# Designing a minibinder against a bacterial GIY-YIG domain protein

A tyrosine on one strand of the target, a bacterial GIY-YIG domain-containing protein, met two helices of the starting binder at once. Around it lay a mixture of basic, polar and hydrophobic side chains.

Target sequence: MKPGFIYIVANYTNTTLYVGVTSDLHLRIKQHKNKQHPDSFSARYNMNKLVYFESFQMIEDAITREKQIKGGSRAKKIQLIETINPEWNDLYYEIDNYL

Starting minibinder, 84 residues: MDEEEFQALLDELKRIFLEALKEVPQNAVEILTDYVDANLESIKDPEAALRRLEELIKEEKDPRIIFFYEITIRDIEDYIDNNQ

Every structure and every effect on binding described here was computed, not measured.

That tyrosine, target Y18, touched the binder's helix 2 and helix 4, the latter supplying most of the interface. Each design was made from, and compared with, the current lead, which at first was the starting sequence.

## 1. E77S

Binder E77, on helix 4, formed salt bridges with target R28 and K35. Once E77S was introduced, the predicted interaction weakened sharply, and the mutation was dropped. The variant could not be placed reliably on the target. Serine is short and uncharged, so losing both bridges was the likely cause.

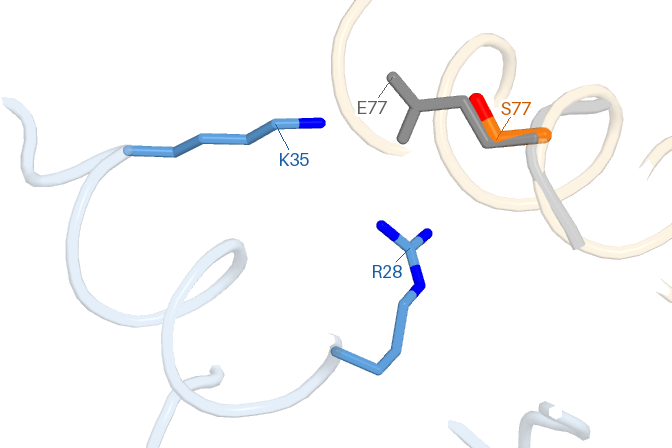
E77S laid onto the earlier pose beside target R28 and K35, with the old side chain gray, the new one orange and target residues blue. In every panel, a dashed line is a polar contact in that particular model; a bond that most other predictions lack is treated as absent in the text.

## 2. F67S and D81R

On helix 4, F67 rested against target Y45 and M47, while D81 paired with target K2 and hydrogen-bonded to target T22 and S23. Bearing F67S and D81R, the binder was predicted to bind far less strongly, and neither mutation was kept. No dependable binding mode emerged. Serine removed a large hydrophobic surface and arginine brought positive charge toward a lysine, so either could have been responsible.

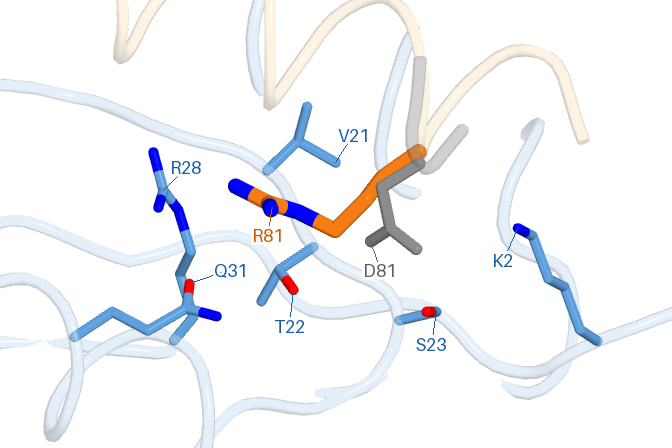
D81R laid onto the earlier pose, near target K2, T22 and S23.

## 3. T33Y and D37A

On helix 2, T33 touched target Y18, and D37 bridged to target K70 while lying near the like-charged target E66. With T33Y and D37A, the modelled binder appeared to bind less tightly, so the current lead stood. Its position on the target was uncertain. The new tyrosine may have crowded Y18, or losing the salt bridge may have outweighed any relief from repulsion.

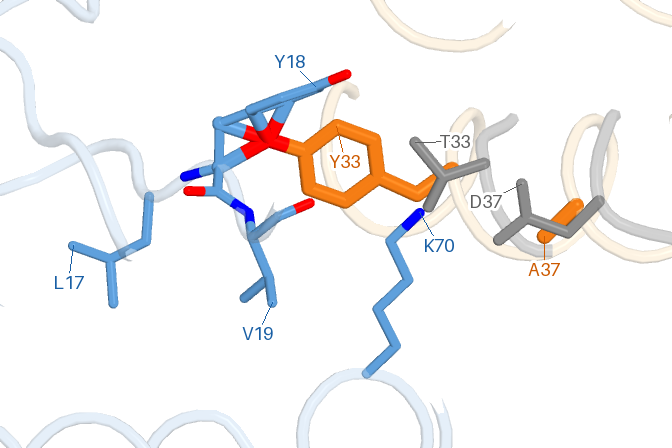
T33Y and D37A with target L17, Y18, V19 and K70.

## 4. F67V and E77Q

Binder F67 lay against target Y45 and M47, and E77 paired with target R28 and K35. Under F67V and E77Q, computed binding was much worse, and both were discarded. There was no trustworthy complex to inspect. Valine is hydrophobic but has little reach, and glutamine has glutamate's length without its charge. The latter loss would fit design 1, although this pair did not isolate it.

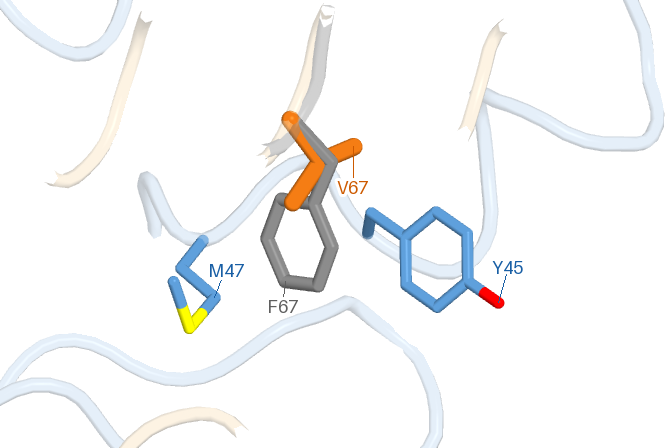
F67V laid onto the earlier pose, beside target Y45 and M47.

## 5. F67N and D81S

These mutations replaced the ring that met target Y45 and M47 and the carboxylate that faced target K2, T22 and S23. F67N with D81S was expected to weaken binding greatly, and the current lead stayed. The variant found no well-defined place on the target. Lost hydrophobic packing, a lost charge pair or both could explain this.

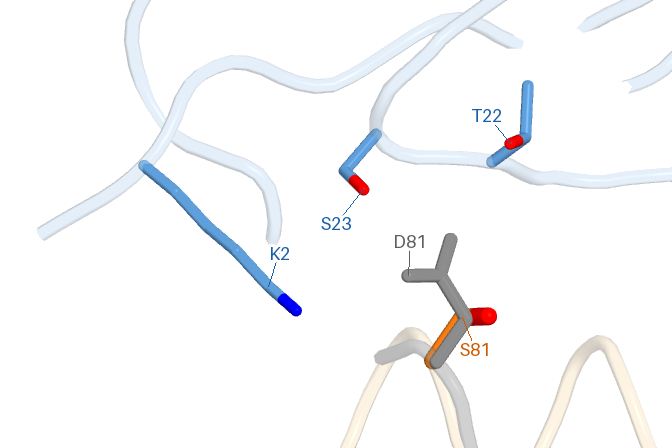
D81S laid onto the earlier pose, with target K2, T22 and S23.

## 6. E30F and I66H

E30, on helix 2, made a salt bridge with target K77, and I66, on helix 4, leaned on target H37. Once E30F and I66H were introduced, the modelled interaction became far weaker, and neither went forward. The arrangement of the chains was too uncertain to assign contacts. Phenylalanine cannot form a salt bridge and histidine is more polar than isoleucine, but their separate costs remained unknown.

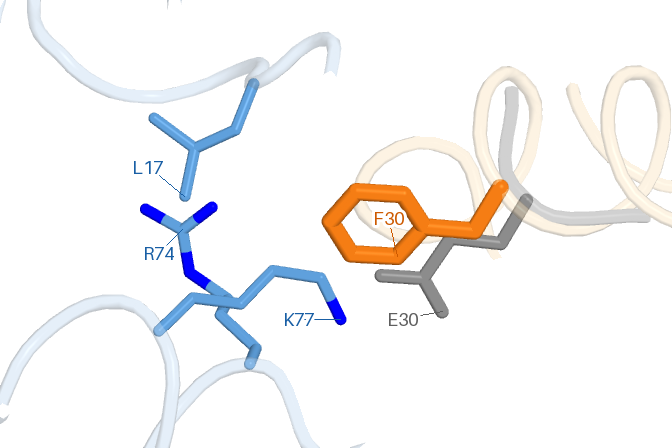
E30F laid onto the earlier pose, near target L17, R74 and K77.

## 7. V29L and N82Y

V29, on helix 2, only grazed target L17, while N82, late in helix 4, sat against target V21, I59 and I63. Bearing V29L and N82Y, the binder was predicted to bind with about the same strength, and the current lead was retained.

Binder L29 reached target M47, and Y82 kept the asparagine's neighbours. Elsewhere, binder I71 gained contact with target M47, but losses included binder T33's packing against target Y18 and binder D81's bridge to target K2. Gains and losses may have cancelled.

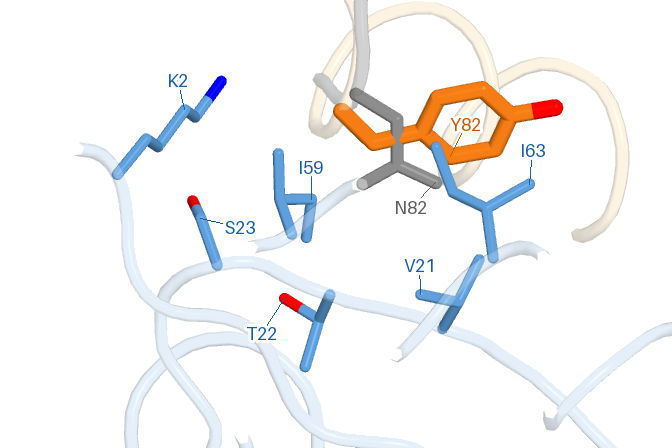
N82Y among target residues including V21, I59 and I63.

## 8. N82R

Here N82, the binder's neighbour to target V21, I59 and I63, was changed alone. With N82R, the binder appeared in the prediction to bind more tightly, and this design became the current lead.

R82 still lay against V21 and I63 but no longer met I59, so the contacts did not explain the gain. One possibility is that its positive charge suited the nearby target E66.

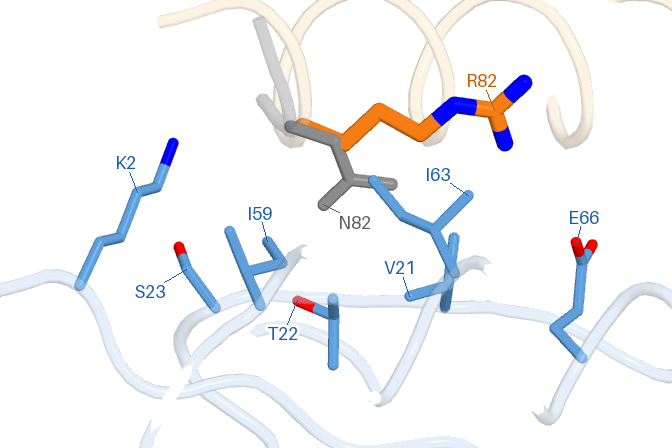
N82R with target V21, I59, I63 and E66.

## 9. L21D and D34P

L21, on helix 1, made only glancing contact with target Y45, as did D34, on helix 2, with target K70. Under L21D and D34P, predicted binding was worse, and both were set aside.

Neither new residue held a consistent target contact. Binder V29 lost target T16 and M47, and binder T33 shifted from target Y18 to K70. Proline disrupts helices and aspartate substitutes poorly for a packed leucine, so the binder's own structure may have been disturbed.

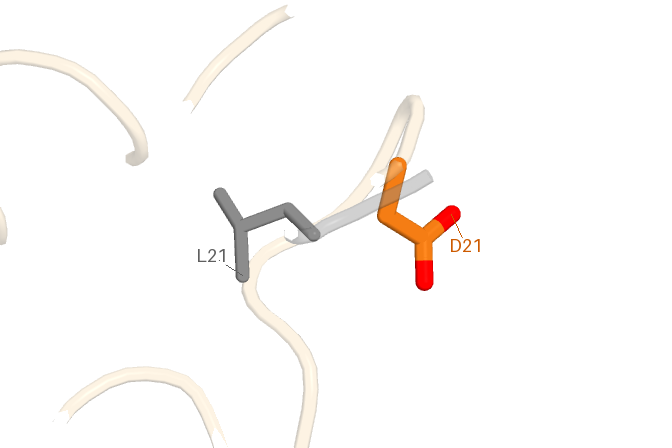
L21D with the old binder laid onto the new pose and no target residue close enough to draw.

## 10. D78R

D78, on helix 4, hydrogen-bonded to target Y7, Y18 and the backbone of V21, and formed a salt bridge with target R28. D78R was expected to weaken binding severely and was not kept. No credible docking was obtained. A long cation probably could not replace a compact hydrogen-bond acceptor here, and it would also tend to repel R28.

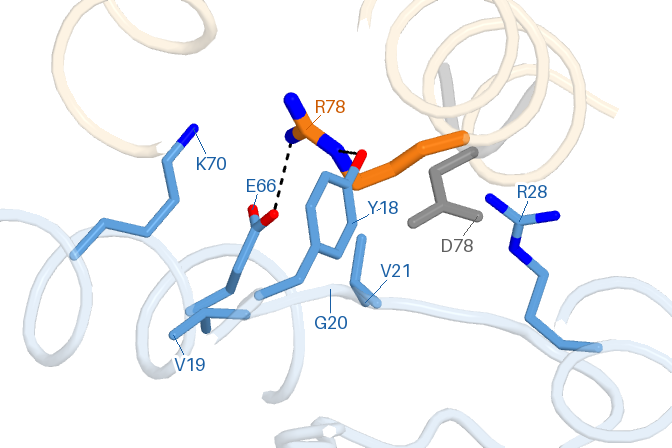
D78R with target residues including Y18, V21 and R28.

## 11. F67L and R74W

Binder F67 contacted target Y45 and M47. The binder's R74, also on helix 4, lay along target Y18 and H32, with hydrogen bonds that included H32 and the backbone of target M47. Once F67L and R74W were introduced, the predicted interaction strengthened greatly, and both joined N82R in the current lead.

L67 retained only Y45. W74 packed against Y18, H32 and M47 and kept a backbone hydrogen bond with target R28. A broad indole plausibly suited this largely aromatic patch better than a flexible, charged chain, although the paired mutations left the credit unassigned.

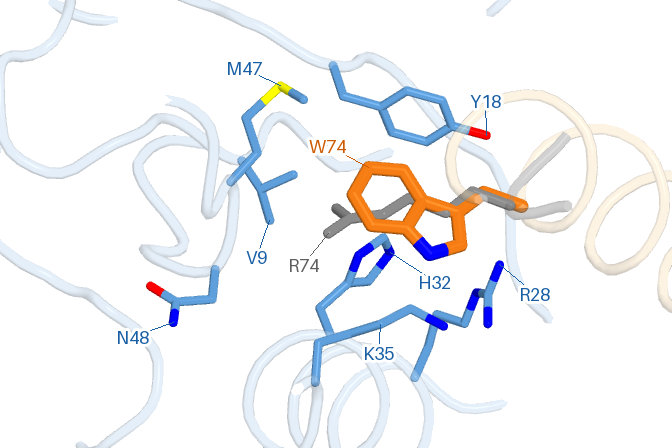
R74W among target Y18, R28, H32 and M47.

## 12. W74E

Binder W74 covered target Y18, H32 and M47. Bearing W74E, the binder was computed to bind much less strongly, so tryptophan stayed.

E74 made backbone hydrogen bonds with target Y18 and R28 but packed only against H32. New contacts elsewhere, including a bridge from binder E30 to the target's R74, did not compensate. This single mutation suggested that broad nonpolar contact mattered at the position.

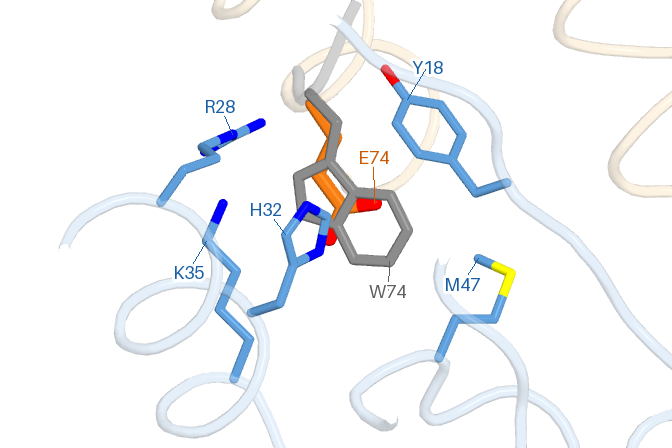
W74E with target Y18, R28, H32 and M47.

## 13. I66N

In the current lead, I66 merely brushed target H37. With I66N, the modelled binder appeared to bind about as tightly, and isoleucine was retained. N66 touched H37 just as lightly, and binder E30 again gained a bridge to target R74. Position 66 probably contributed little in this pose.

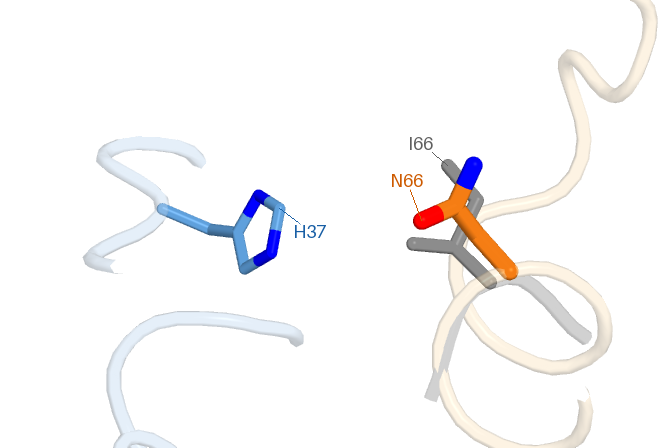
I66N beside target H37.

## 14. D75N

D75, on helix 4, packed against and hydrogen-bonded to target Y18, and it paired with target K70. Under D75N, computed binding was worse, so aspartate remained.

N75 preserved the packing and a backbone hydrogen bond with Y18 but lost the other hydrogen bond and the salt bridge. Binder T33 also lost its contact with Y18. Because the two side chains are nearly the same size, the carboxylate's charge and hydrogen bonding probably made the difference.

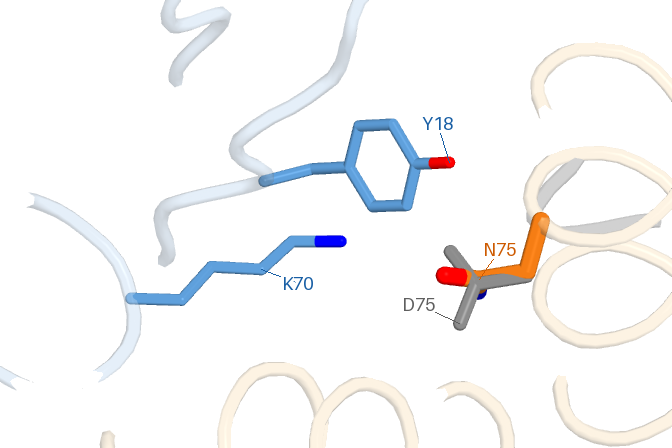
D75N with target Y18 and K70.

## 15. D34N and L67F

Binder D34 scarcely reached target K70, and L67 rested on target Y45. D34N with L67F was expected to improve binding, and the pair was carried into the current lead.

N34 had no persistent target contact. The restored F67 now met target F41, S42 and M47, a different setting from its original one. Binder Q26, I57 and I66 gained contacts with target R74, H37 and D39, respectively. The ring may have seated helix 4 more snugly, though removing the charge at position 34 could also have helped.

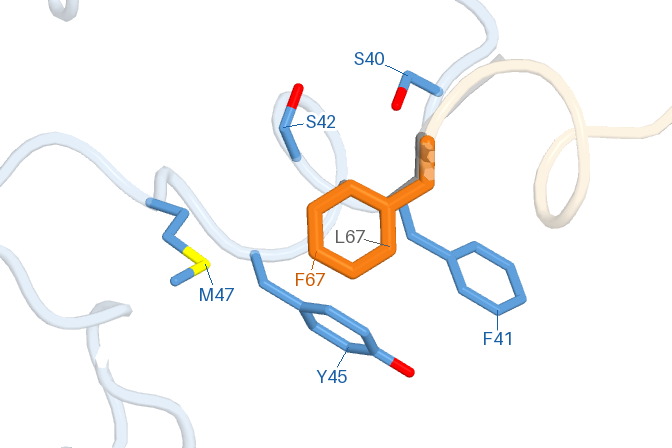
L67F with target S40, F41, S42, Y45 and M47.

## 16. F67E and E70K

Binder F67 sat against target F41, S42 and M47. One turn along, E70 hydrogen-bonded to target S40, S42 and the backbone of H37. Once F67E and E70K were introduced, the predicted interaction weakened, and neither was adopted.

E67 touched target F41, S42 and Y45 and hydrogen-bonded to S42, but lost M47. K70 traded the glutamate's bonds for one to the backbone of Y45. Poorer hydrophobic contact or the broken polar network could have caused the decline.

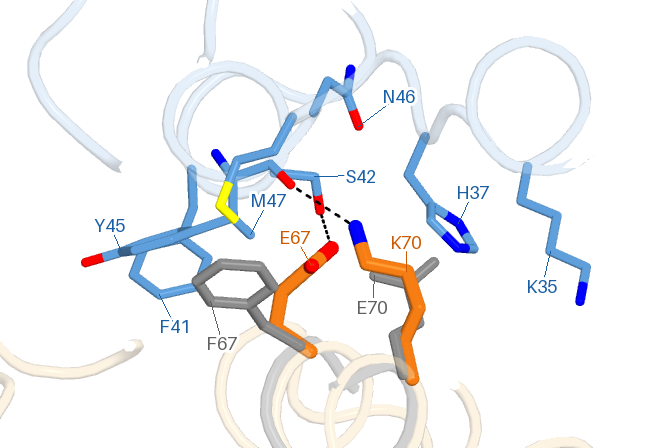
F67E and E70K with target H37, F41, S42, Y45 and M47.

## 17. W74K

Binder W74 now lay against target Y18, H32 and S42. Bearing W74K, the binder was predicted to bind far less strongly, and the current lead was unchanged.

K74 still touched Y18 and H32 and even hydrogen-bonded to H32, while binder I66 lost target D39 and binder E70 lost its bond to target H37. Since both glutamate and lysine fell well short of tryptophan, the ring's size and shape probably mattered more than either charge.

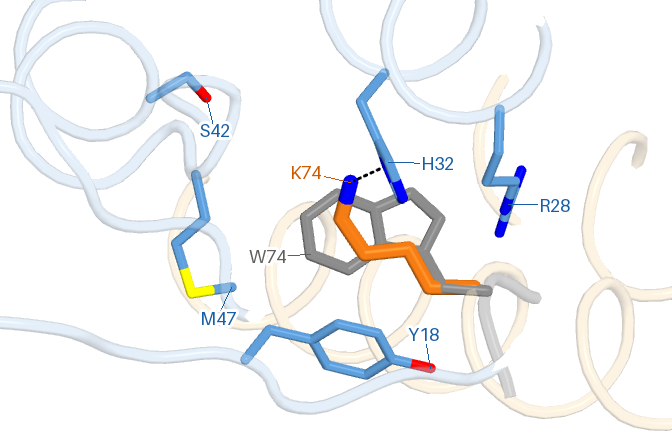
W74K with target Y18, R28, H32, S42 and M47.

## What this target wants from a binder

Design 15 was the best overall, with predicted binding far better than the start and a confidently modelled interface. It carried D34N, R74W and N82R, position 67 having returned to phenylalanine.

Final sequence: MDEEEFQALLDELKRIFLEALKEVPQNAVEILTNYVDANLESIKDPEAALRRLEELIKEEKDPRIIFFYEITIWDIEDYIDRNQ

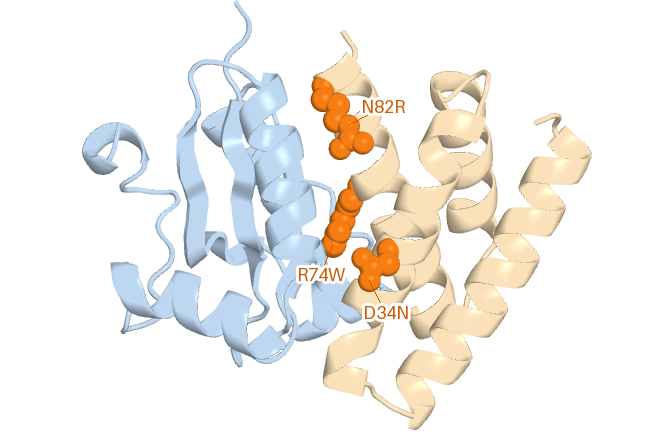
The whole final complex, with the target pale blue, the binder pale orange and side chains that differ from the start as orange spheres.

The predictions favored a helix 4 that combined aromatic packing with acidic side chains. Single mutations supported tryptophan at binder position 74, against target Y18 and H32, and carboxylates at 75 for target Y18, at 77 for target R28 and K35, and at 78 for target Y7, V21 and R28. They also favored arginine at 82, which in the final complex touched target I63 and bridged to target E66.

Paired mutations gave less certain support to binder F67 beside target F41 and M47, binder E70 beside target S40 and S42, and binder D81 beside target K2. The same held on helix 2 for a small residue at 33 and for acids at 30 and 37, facing target K77 and K70.

The predictions argued against neutralizing or reversing the interface acids of helix 4, against a charged side chain at 74 and, more tentatively, against proline within helix 2 or an acid in place of the binder's L21.